Researcher: The surface this binder covers is mostly helical, a patch of methionine, alanine and phenylalanine with polar side chains around it. It belongs to a four helix bundle protein from Bacillales.

The target sequence is: MVKKKENIGNFRDLEVYRKALIFSNKIYRTVESYPSFERNNLVDQLRRASSSVYSNIAEGNANYYYRKEYDRLNTSIGSISECRAFLDMSVMQKYITKETYEYLDKEAEEIVKMLVGLMNRIERIEGEAS

The starting minibinder, 83 residues long, is: SDETGEEAVERFGGLYRLIRRHAFAPGISDDFRRALVNQLGVLIAQIEDALANRDLSPADRRRAERILANVKALAAENARKLQ

Co-folded model of the target and the binder:
Amino acid sequence: MVKKKENIGNFRDLEVYRKALIFSNKIYRTVESYPSFERNNLVDQLRRASSSVYSNIAEGNANYYYRKEYDRLNTSIGSISECRAFLDMSVMQKYITKETYEYLDKEAEEIVKMLVGLMNRIERIEGEAS
Amino acid sequence: SDETGEEAVERFGGLYRLIRRHAFAPGISDDFRRALVNQLGVLIAQIEDALANRDLSPADRRRAERILANVKALAAENARKLQ
């Protein structure tokens, strides 16, 4: 670990954490209508991937080291990207409407942009410590 | 359902291409690859059901059979990568 944070804040104050938690709740409700044969498949995959987004944000933000937070945020990007892939499959299978898909995909895109912004901030902080 | 045989075959082709794109993405995790293999399995079952139970035109039947062969090959390839 190259650089430590001076303080650890409350991850609940991060807008991206709150958006990711709300997004996961929407995923949990959306998949309730999927066919029963998807319960241990696409339903489970979407729920786990969406929960991983906010949990990795929290874990990283609570860490003393900026490098560890960066790695956790990158994992969150991977998880939200998996959500987007599973949503693509969901709409193509007609498990969700095109309207629902576009709404959820737009929220996922906003979360990606916020995660990238935080990671860019960390890169600037670590670059300044050269 | 109101989906025609032609529409079903279009959906099968779209799903195959979508899953293939993700399967060839660099650096996908084993968990995600396993999820893709599971979705290919669902697609195989759907295509086989359509071939057995739908009144498909000869052209749509040939398309579904080609898609099925491709889906099976992609599933086998990705299942091997998990071993």
């Amino acid at each position: 670990m190259v650089k430590k944070k001076e303080n650890i804040g409350n991850f609940r104050d991060l807008e991206v954490y709150r958006k990711a938690l709300i997004f996961s709740n929407k995923i949990y409700r959306t998949v309730e209508s999927y066919p029963s044969f998807e319960r241990n498949n696409l339903v489970d995959q979407l729920r786990r991937a969406s929960s991983s987004v906010y949990s990795n944000i929290a874990e990283g933000n609570a860490n003393y080291y900026y490098r560890k937070e960066y790695d956790r945020l990158n994992t969150s990007i991977g998880s939200i990207s998996e959500c987007r892939a599973f949503l693509d499959m969901s709409v193509m299978q007609k498990y969700i409407t095109k309207e629902t898909y576009e709404y959820l995909d737009k929220e996922a895109e906003e979360i990606v942009k916020m995660l990238v912004g935080l990671m860019n901030r960390i890169e600037r902080i670590e670059g300044e410590a050269s | 359902s109101d989906e025609t045989g032609e529409e079903a075959v279009e959906r099968f082709g779209g799903l195959y291409r979508l899953i293939r794109r993700h399967a060839f993405a660099p650096g996908i995790s084993d968990d995600f690859r396993r999820a893709l293999v599971n979705q290919l399995g669902v697609l195989i079952a759907q295509i086989e059901d359509a071939l057995a139970n739908r009144d498909l035109s000869p052209a749509d039947r040939r398309r579904a059979e080609r898609i099925l062969a491709n889906v099976k090959a992609l599933a086998a390839e990705n299942a091997r990568k998990l071993q």

How do they meet?

Modeller: The binder's first helix lays Arg11, Leu15, Leu18, Ile19 and His22 along the target from Ala85 to Gln93. Its second helix contributes Phe32, Ala35, Gln39 and Gln46. Every structure and outcome here is a computed view of the interface, with no laboratory measurement behind it. Each round is compared with the working design, the best so far, and replacements carry forward only if they improve on it.

Researcher: What happens with the binder's glutamate 3 to alanine and phenylalanine 32 to histidine?

Modeller: The pair is predicted to weaken binding greatly. Glu3, in a loop, forms a salt bridge with the target's Lys94, while Phe32 rests against the target's Glu82, Ala85 and Phe86. The variant cannot be placed reliably. Losing either a charge or a hydrophobic ring could matter, and this round cannot separate them.

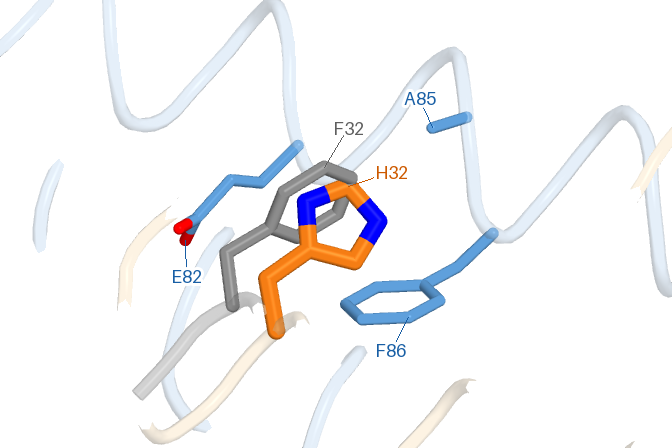
Phenylalanine 32 to histidine, with the old side chain gray, the new one orange, and the target's Glu82, Ala85 and Phe86 blue. These views use one predicted model apiece and draw its polar contacts as dashes; the discussion ignores those that don't recur across predictions.

Researcher: And phenylalanine 32 to histidine alongside arginine 21 to tyrosine?

Modeller: Predicted binding again falls steeply. Arg21 only grazes the target's Asp88, and tyrosine finds no lasting partner. His32 keeps the target's Glu82 and Phe86 but misses Ala85, and the binder's Leu18 leaves the target's Met92. A smaller, more polar ring may cover this patch poorly, though it is not the only change.

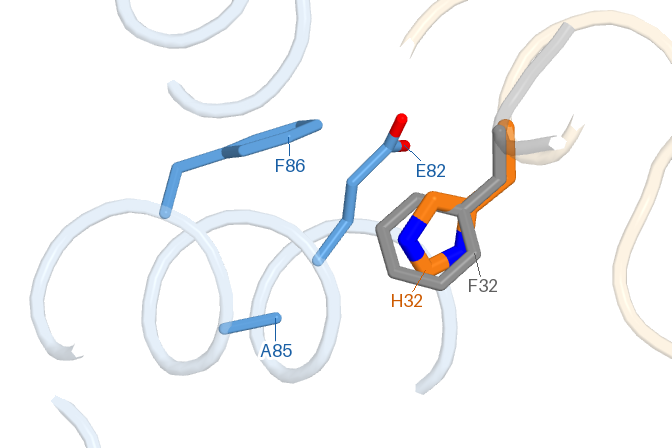
Phenylalanine 32 to histidine, beside the target's Glu82, Ala85 and Phe86.

Researcher: What about glutamate 3 to tryptophan alone?

Modeller: That is predicted to weaken binding sharply. Tryptophan lies against the target's Lys94 but cannot form the salt bridge. A new hydrogen bond from the binder's Gln39 to the target's Gln45 apparently fails to compensate, suggesting that the negative charge is useful.

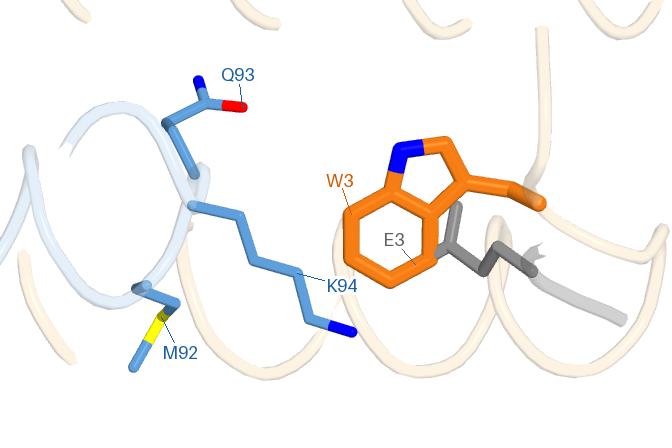
Glutamate 3 to tryptophan, near the target's Met92, Gln93 and Lys94.

Researcher: How do isoleucine 19 to leucine and asparagine 70 to aspartate fare?

Modeller: Much weaker binding is expected. Either side chain at position 19 meets the target's Met89, and position 70, in the third helix, has no stable contact with the target before or after. The contacts do not explain this result.

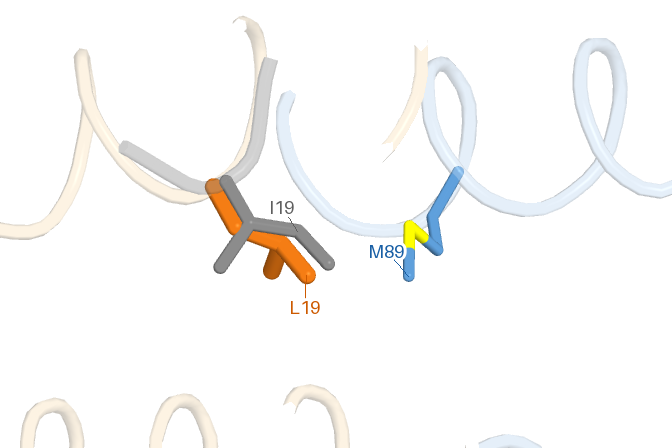
Isoleucine 19 to leucine, with the target's Met89.

Researcher: What comes of leucine 15 to methionine with asparagine 38 to arginine?

Modeller: Together they are predicted to strengthen binding, and both enter the working design. Met15 keeps leucine's contacts with the target's Met92 and Gln93 and adds Met89, perhaps because its unbranched chain reaches farther. Arg38, in the second helix, brushes the target's Asn40 as well as the Asn41 and Gln45 that asparagine skims. The binder's Arg11 gains packing against the target's Gln93, although Glu3 loses its salt bridge and Leu18 leaves the target's Met92. Neither replacement can take sole credit.

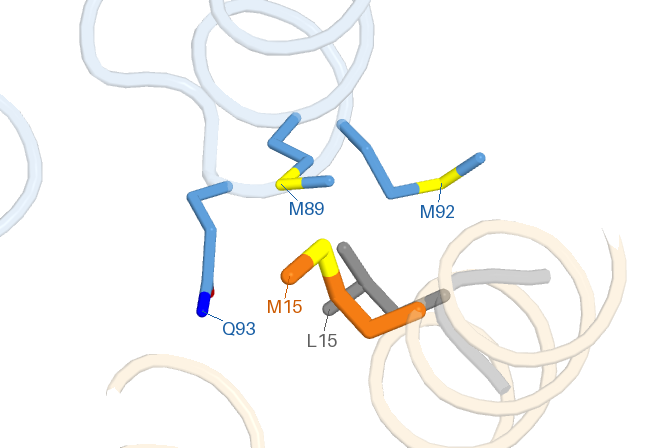
Leucine 15 to methionine, among the target's Met89, Met92 and Gln93.

Researcher: What about returning methionine 15 to leucine, with valine 42 to serine?

Modeller: Modelled binding becomes far weaker. Position 15 gives up the target's Met89. Val42 sits against the target's Phe37 and Asn41, whereas the small, polar serine only skims Glu38 and Asn41. The binder's Gln39 trades packing against the target's Leu42 for a hydrogen bond to Asn41, and Leu18 regains the target's Met92. Reduced hydrophobic contact at either replaced position is a plausible cause.

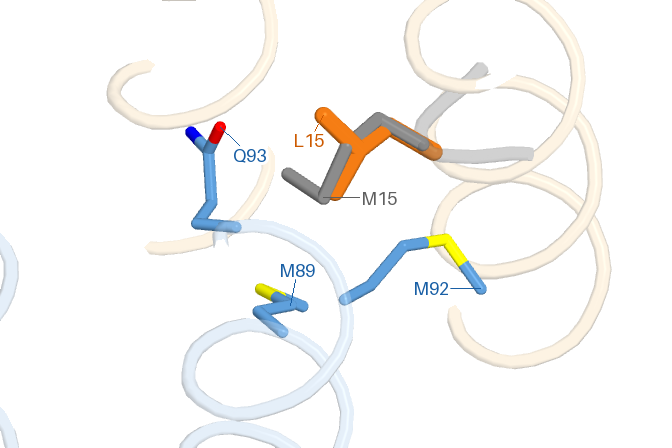
Methionine 15 to leucine, with the target's Met89, Met92 and Gln93.

Researcher: And arginine 11 to tyrosine plus arginine 38 to tyrosine?

Modeller: These are predicted to weaken binding severely. Arg11 lies along the target's Met92 and Gln93 and hydrogen bonds to the latter, while Arg38 makes only light contacts. With two tyrosines, no dependable arrangement emerges. Rigid, neutral rings may be poor substitutes for long, charged chains at one or both sites.

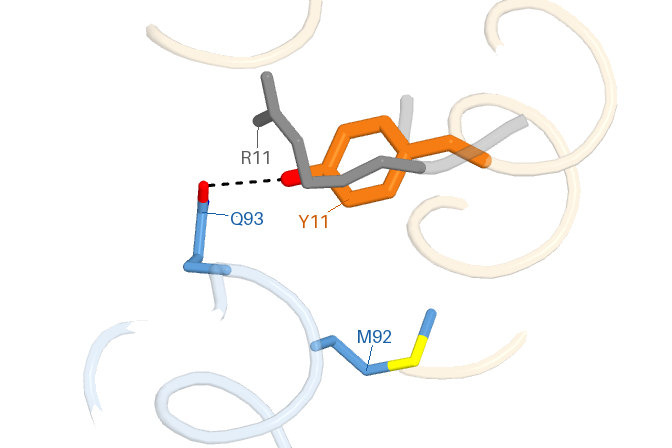
Arginine 11 to tyrosine, beside the target's Met92 and Gln93.

Researcher: What does alanine 35 to leucine do?

Modeller: By itself, it causes a large drop in predicted binding. Alanine's methyl group fits against the target's Gln45 and Phe86, and with leucine the binder's placement becomes uncertain. The likely reading is that the helices approach too closely here for a bigger side chain.

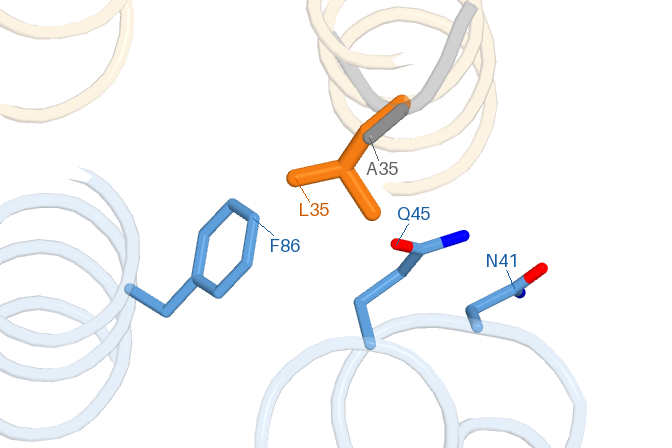
Alanine 35 to leucine, near the target's Asn41, Gln45 and Phe86.

Researcher: How about glycine 14 to glutamate, with arginine 38 to asparagine?

Modeller: Binding is predicted to weaken considerably. Glu14 presses against the target's Met92, which glycine hardly reaches, and the binder's Leu18 also regains that methionine. However, Asn38 retains only a light touch on the target's Asn41, and Arg11 loses its packing against the target's Gln93. Covering more of Met92 is evidently no guarantee of improvement, and either replacement could be responsible.

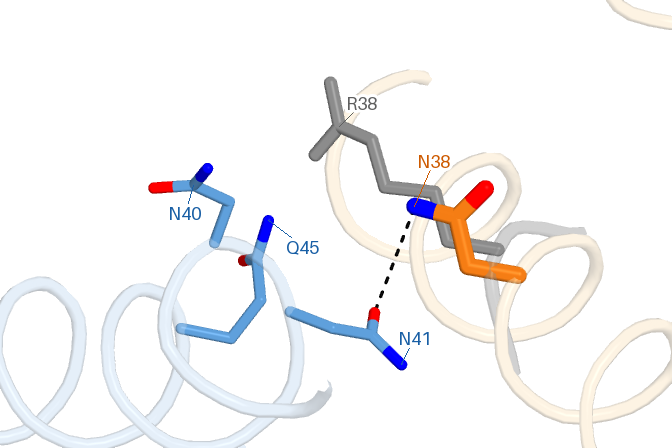
Arginine 38 to asparagine, with the target's Asn40, Asn41 and Gln45.

Researcher: What follows from histidine 22 to asparagine and phenylalanine 32 to tyrosine?

Modeller: The prediction is much weaker binding. His22 rests on the target's Ala85, while the shorter asparagine merely brushes Ala85 and Met89. Tyr32 holds the target's Glu82 and Phe86 but also loses Ala85, and the binder's Ile19 comes off the target's Met89. Polar groups may be ill suited to this nonpolar stretch.

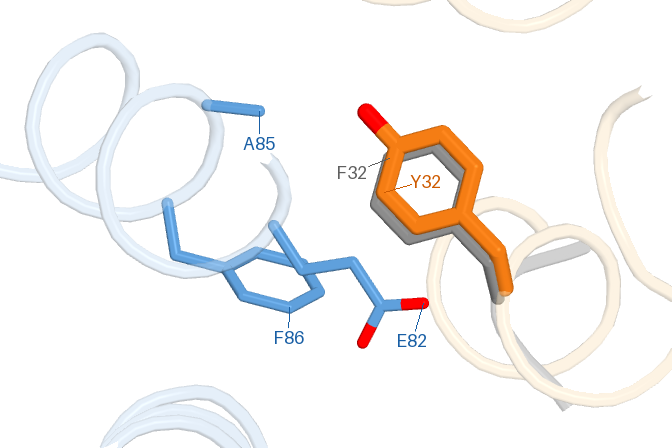
Phenylalanine 32 to tyrosine, beside the target's Glu82, Ala85 and Phe86.

Researcher: Suppose phenylalanine 32 to tyrosine comes with methionine 15 to tryptophan?

Modeller: That too is predicted to weaken binding greatly. The variant has no trustworthy placement from which to read contacts. Tryptophan might be too bulky where methionine fits among the target's Met89, Met92 and Gln93, but tyrosine's added hydroxyl could also contribute.

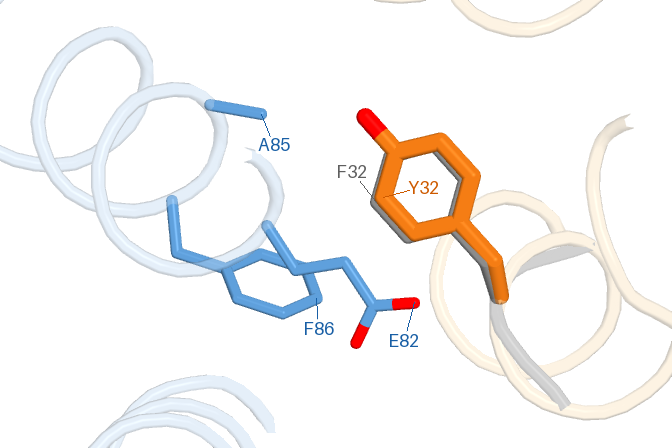
Phenylalanine 32 to tyrosine, with the variant laid onto the earlier design's pose beside the target's Glu82, Ala85 and Phe86.

Researcher: What is the effect of glutamate 3 to glutamine?

Modeller: Computed binding weakens by a wide margin. In the working design, Glu3 only grazes the target's Lys94. Glutamine has no persistent contact, and Arg11 loses packing against the target's Gln93. Since glutamine is similar in size but neutral, charge attraction may matter, consistent with the alanine and tryptophan rounds. So faint a contact hardly explains the size of the loss, though.

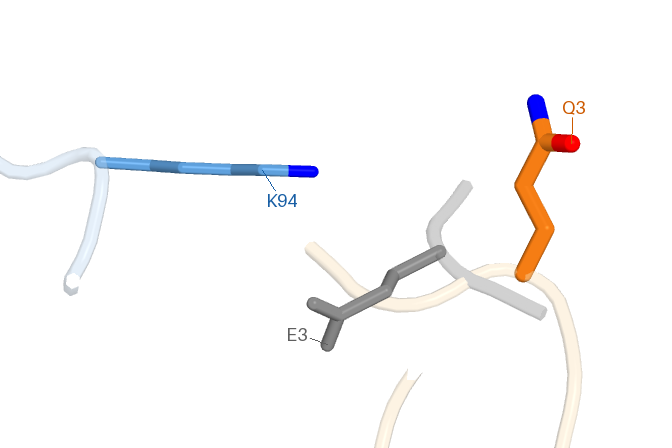
Glutamate 3 to glutamine, with the target's Lys94.

Researcher: And arginine 11 to histidine together with arginine 38 to valine?

Modeller: A steep loss of binding is predicted, with no reliable position for the binder. Both new side chains are shorter, so His11 may fall short of the target's Gln93, and Val38 of the target's loop at Asn40 and Asn41. Their effects remain entangled.

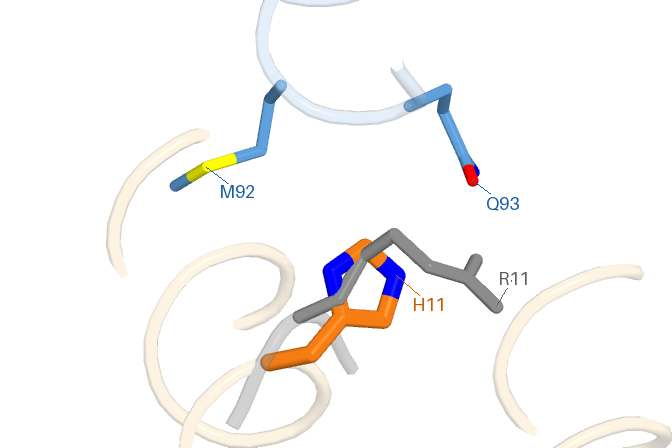
Arginine 11 to histidine, near the target's Met92 and Gln93.

Researcher: What happens with aspartate 2 to glutamate and histidine 22 to leucine?

Modeller: This round is predicted to strengthen binding, so the working design takes both. Position 2 has no regular target contact in either form. Leu22 rests on the target's Ala85 as histidine does, while the binder's Ile19 loses the target's Met89. A nonpolar leucine may suit alanine's methyl group better, but the contacts show no clear gain and neither replacement is isolated.

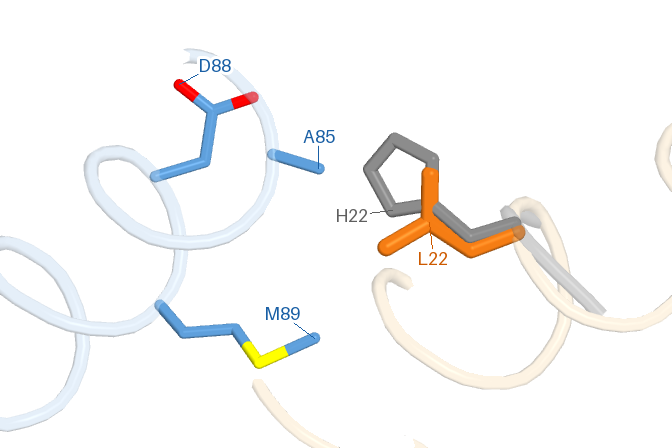
Histidine 22 to leucine, with the target's Ala85, Asp88 and Met89.

Researcher: How does glutamine 39 to asparagine fare?

Modeller: Stronger binding is predicted, and the replacement is kept. Gln39 hydrogen bonds to the target's Glu38 and lies against its Leu42 and Met89. Asn39, one carbon shorter, keeps Met89 and hydrogen bonds instead to the target's Asn41 and Gln45. This gain belongs to one replacement, probably because the same amide now sits where it can engage two polar partners.

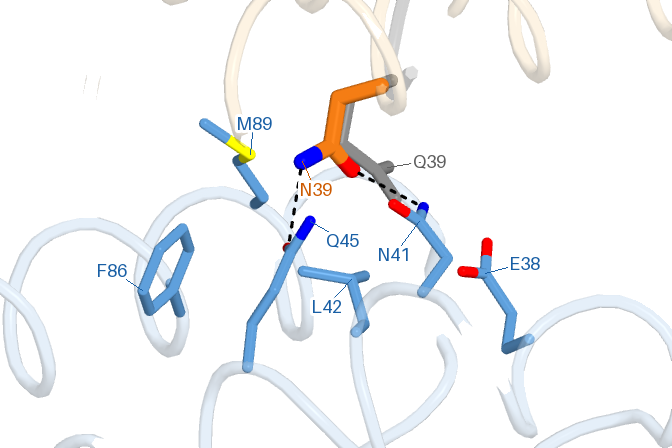
Glutamine 39 to asparagine, among the target's Glu38, Asn41, Leu42, Gln45 and Met89.

Researcher: What about arginine 11 to lysine?

Modeller: It is predicted to weaken binding drastically. Arginine's contacts with the target's Met92 and Gln93 give way to a complex too uncertain to interpret. Lysine preserves the positive charge, so arginine's reach and flat, hydrogen-bonding guanidinium group seem to be what count.

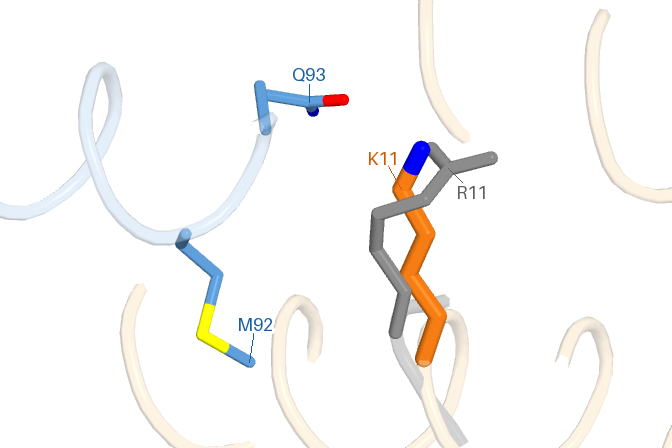
Arginine 11 to lysine, beside the target's Met92 and Gln93.

Researcher: Which design is best overall?

Modeller: The one combining aspartate 2 to glutamate, leucine 15 to methionine, histidine 22 to leucine, asparagine 38 to arginine and glutamine 39 to asparagine. It is predicted to bind far more strongly than the start, with a confidently modelled interface.

Its sequence is: SEETGEEAVERFGGMYRLIRRLAFAPGISDDFRRALVRNLGVLIAQIEDALANRDLSPADRRRAERILANVKALAAENARKLQ

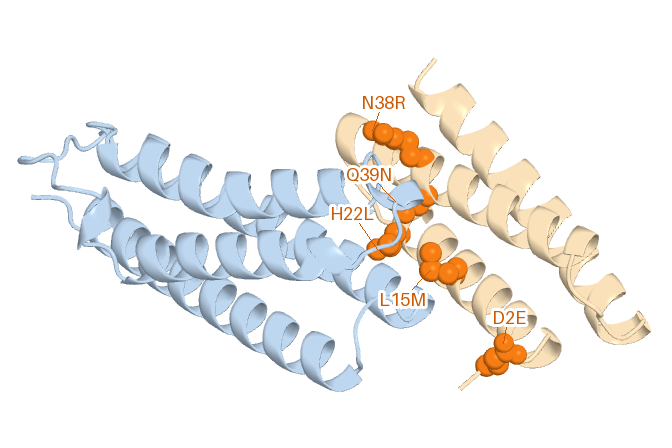
The final complex, with the target pale blue, the binder pale orange, and side chains that differ from the start as orange spheres.

Researcher: So what does this target want from a binder?

Modeller: The predictions favor nonpolar cover from the binder's Met15, Leu18, Leu22 and Phe32 over the target's Ala85, Phe86, Met89 and Met92. They also favor a small Ala35 against the target's Gln45 and Phe86, and Val42 against its Phe37.

Around that core, they favor polar side chains of suitable length. The binder's Arg11 and Gln46 hydrogen bond to the target's Gln93, Asn39 to the target's Asn41 and Gln45, and Arg38 to the backbone of the target's Asn40. Glutamate is preferred at position 3.

Single replacements argue against lysine at binder position 11, leucine at 35 and neutral side chains at 3. Paired rounds argue less firmly against polar rings at 32, tryptophan at 15, asparagine at 22 and serine at 42.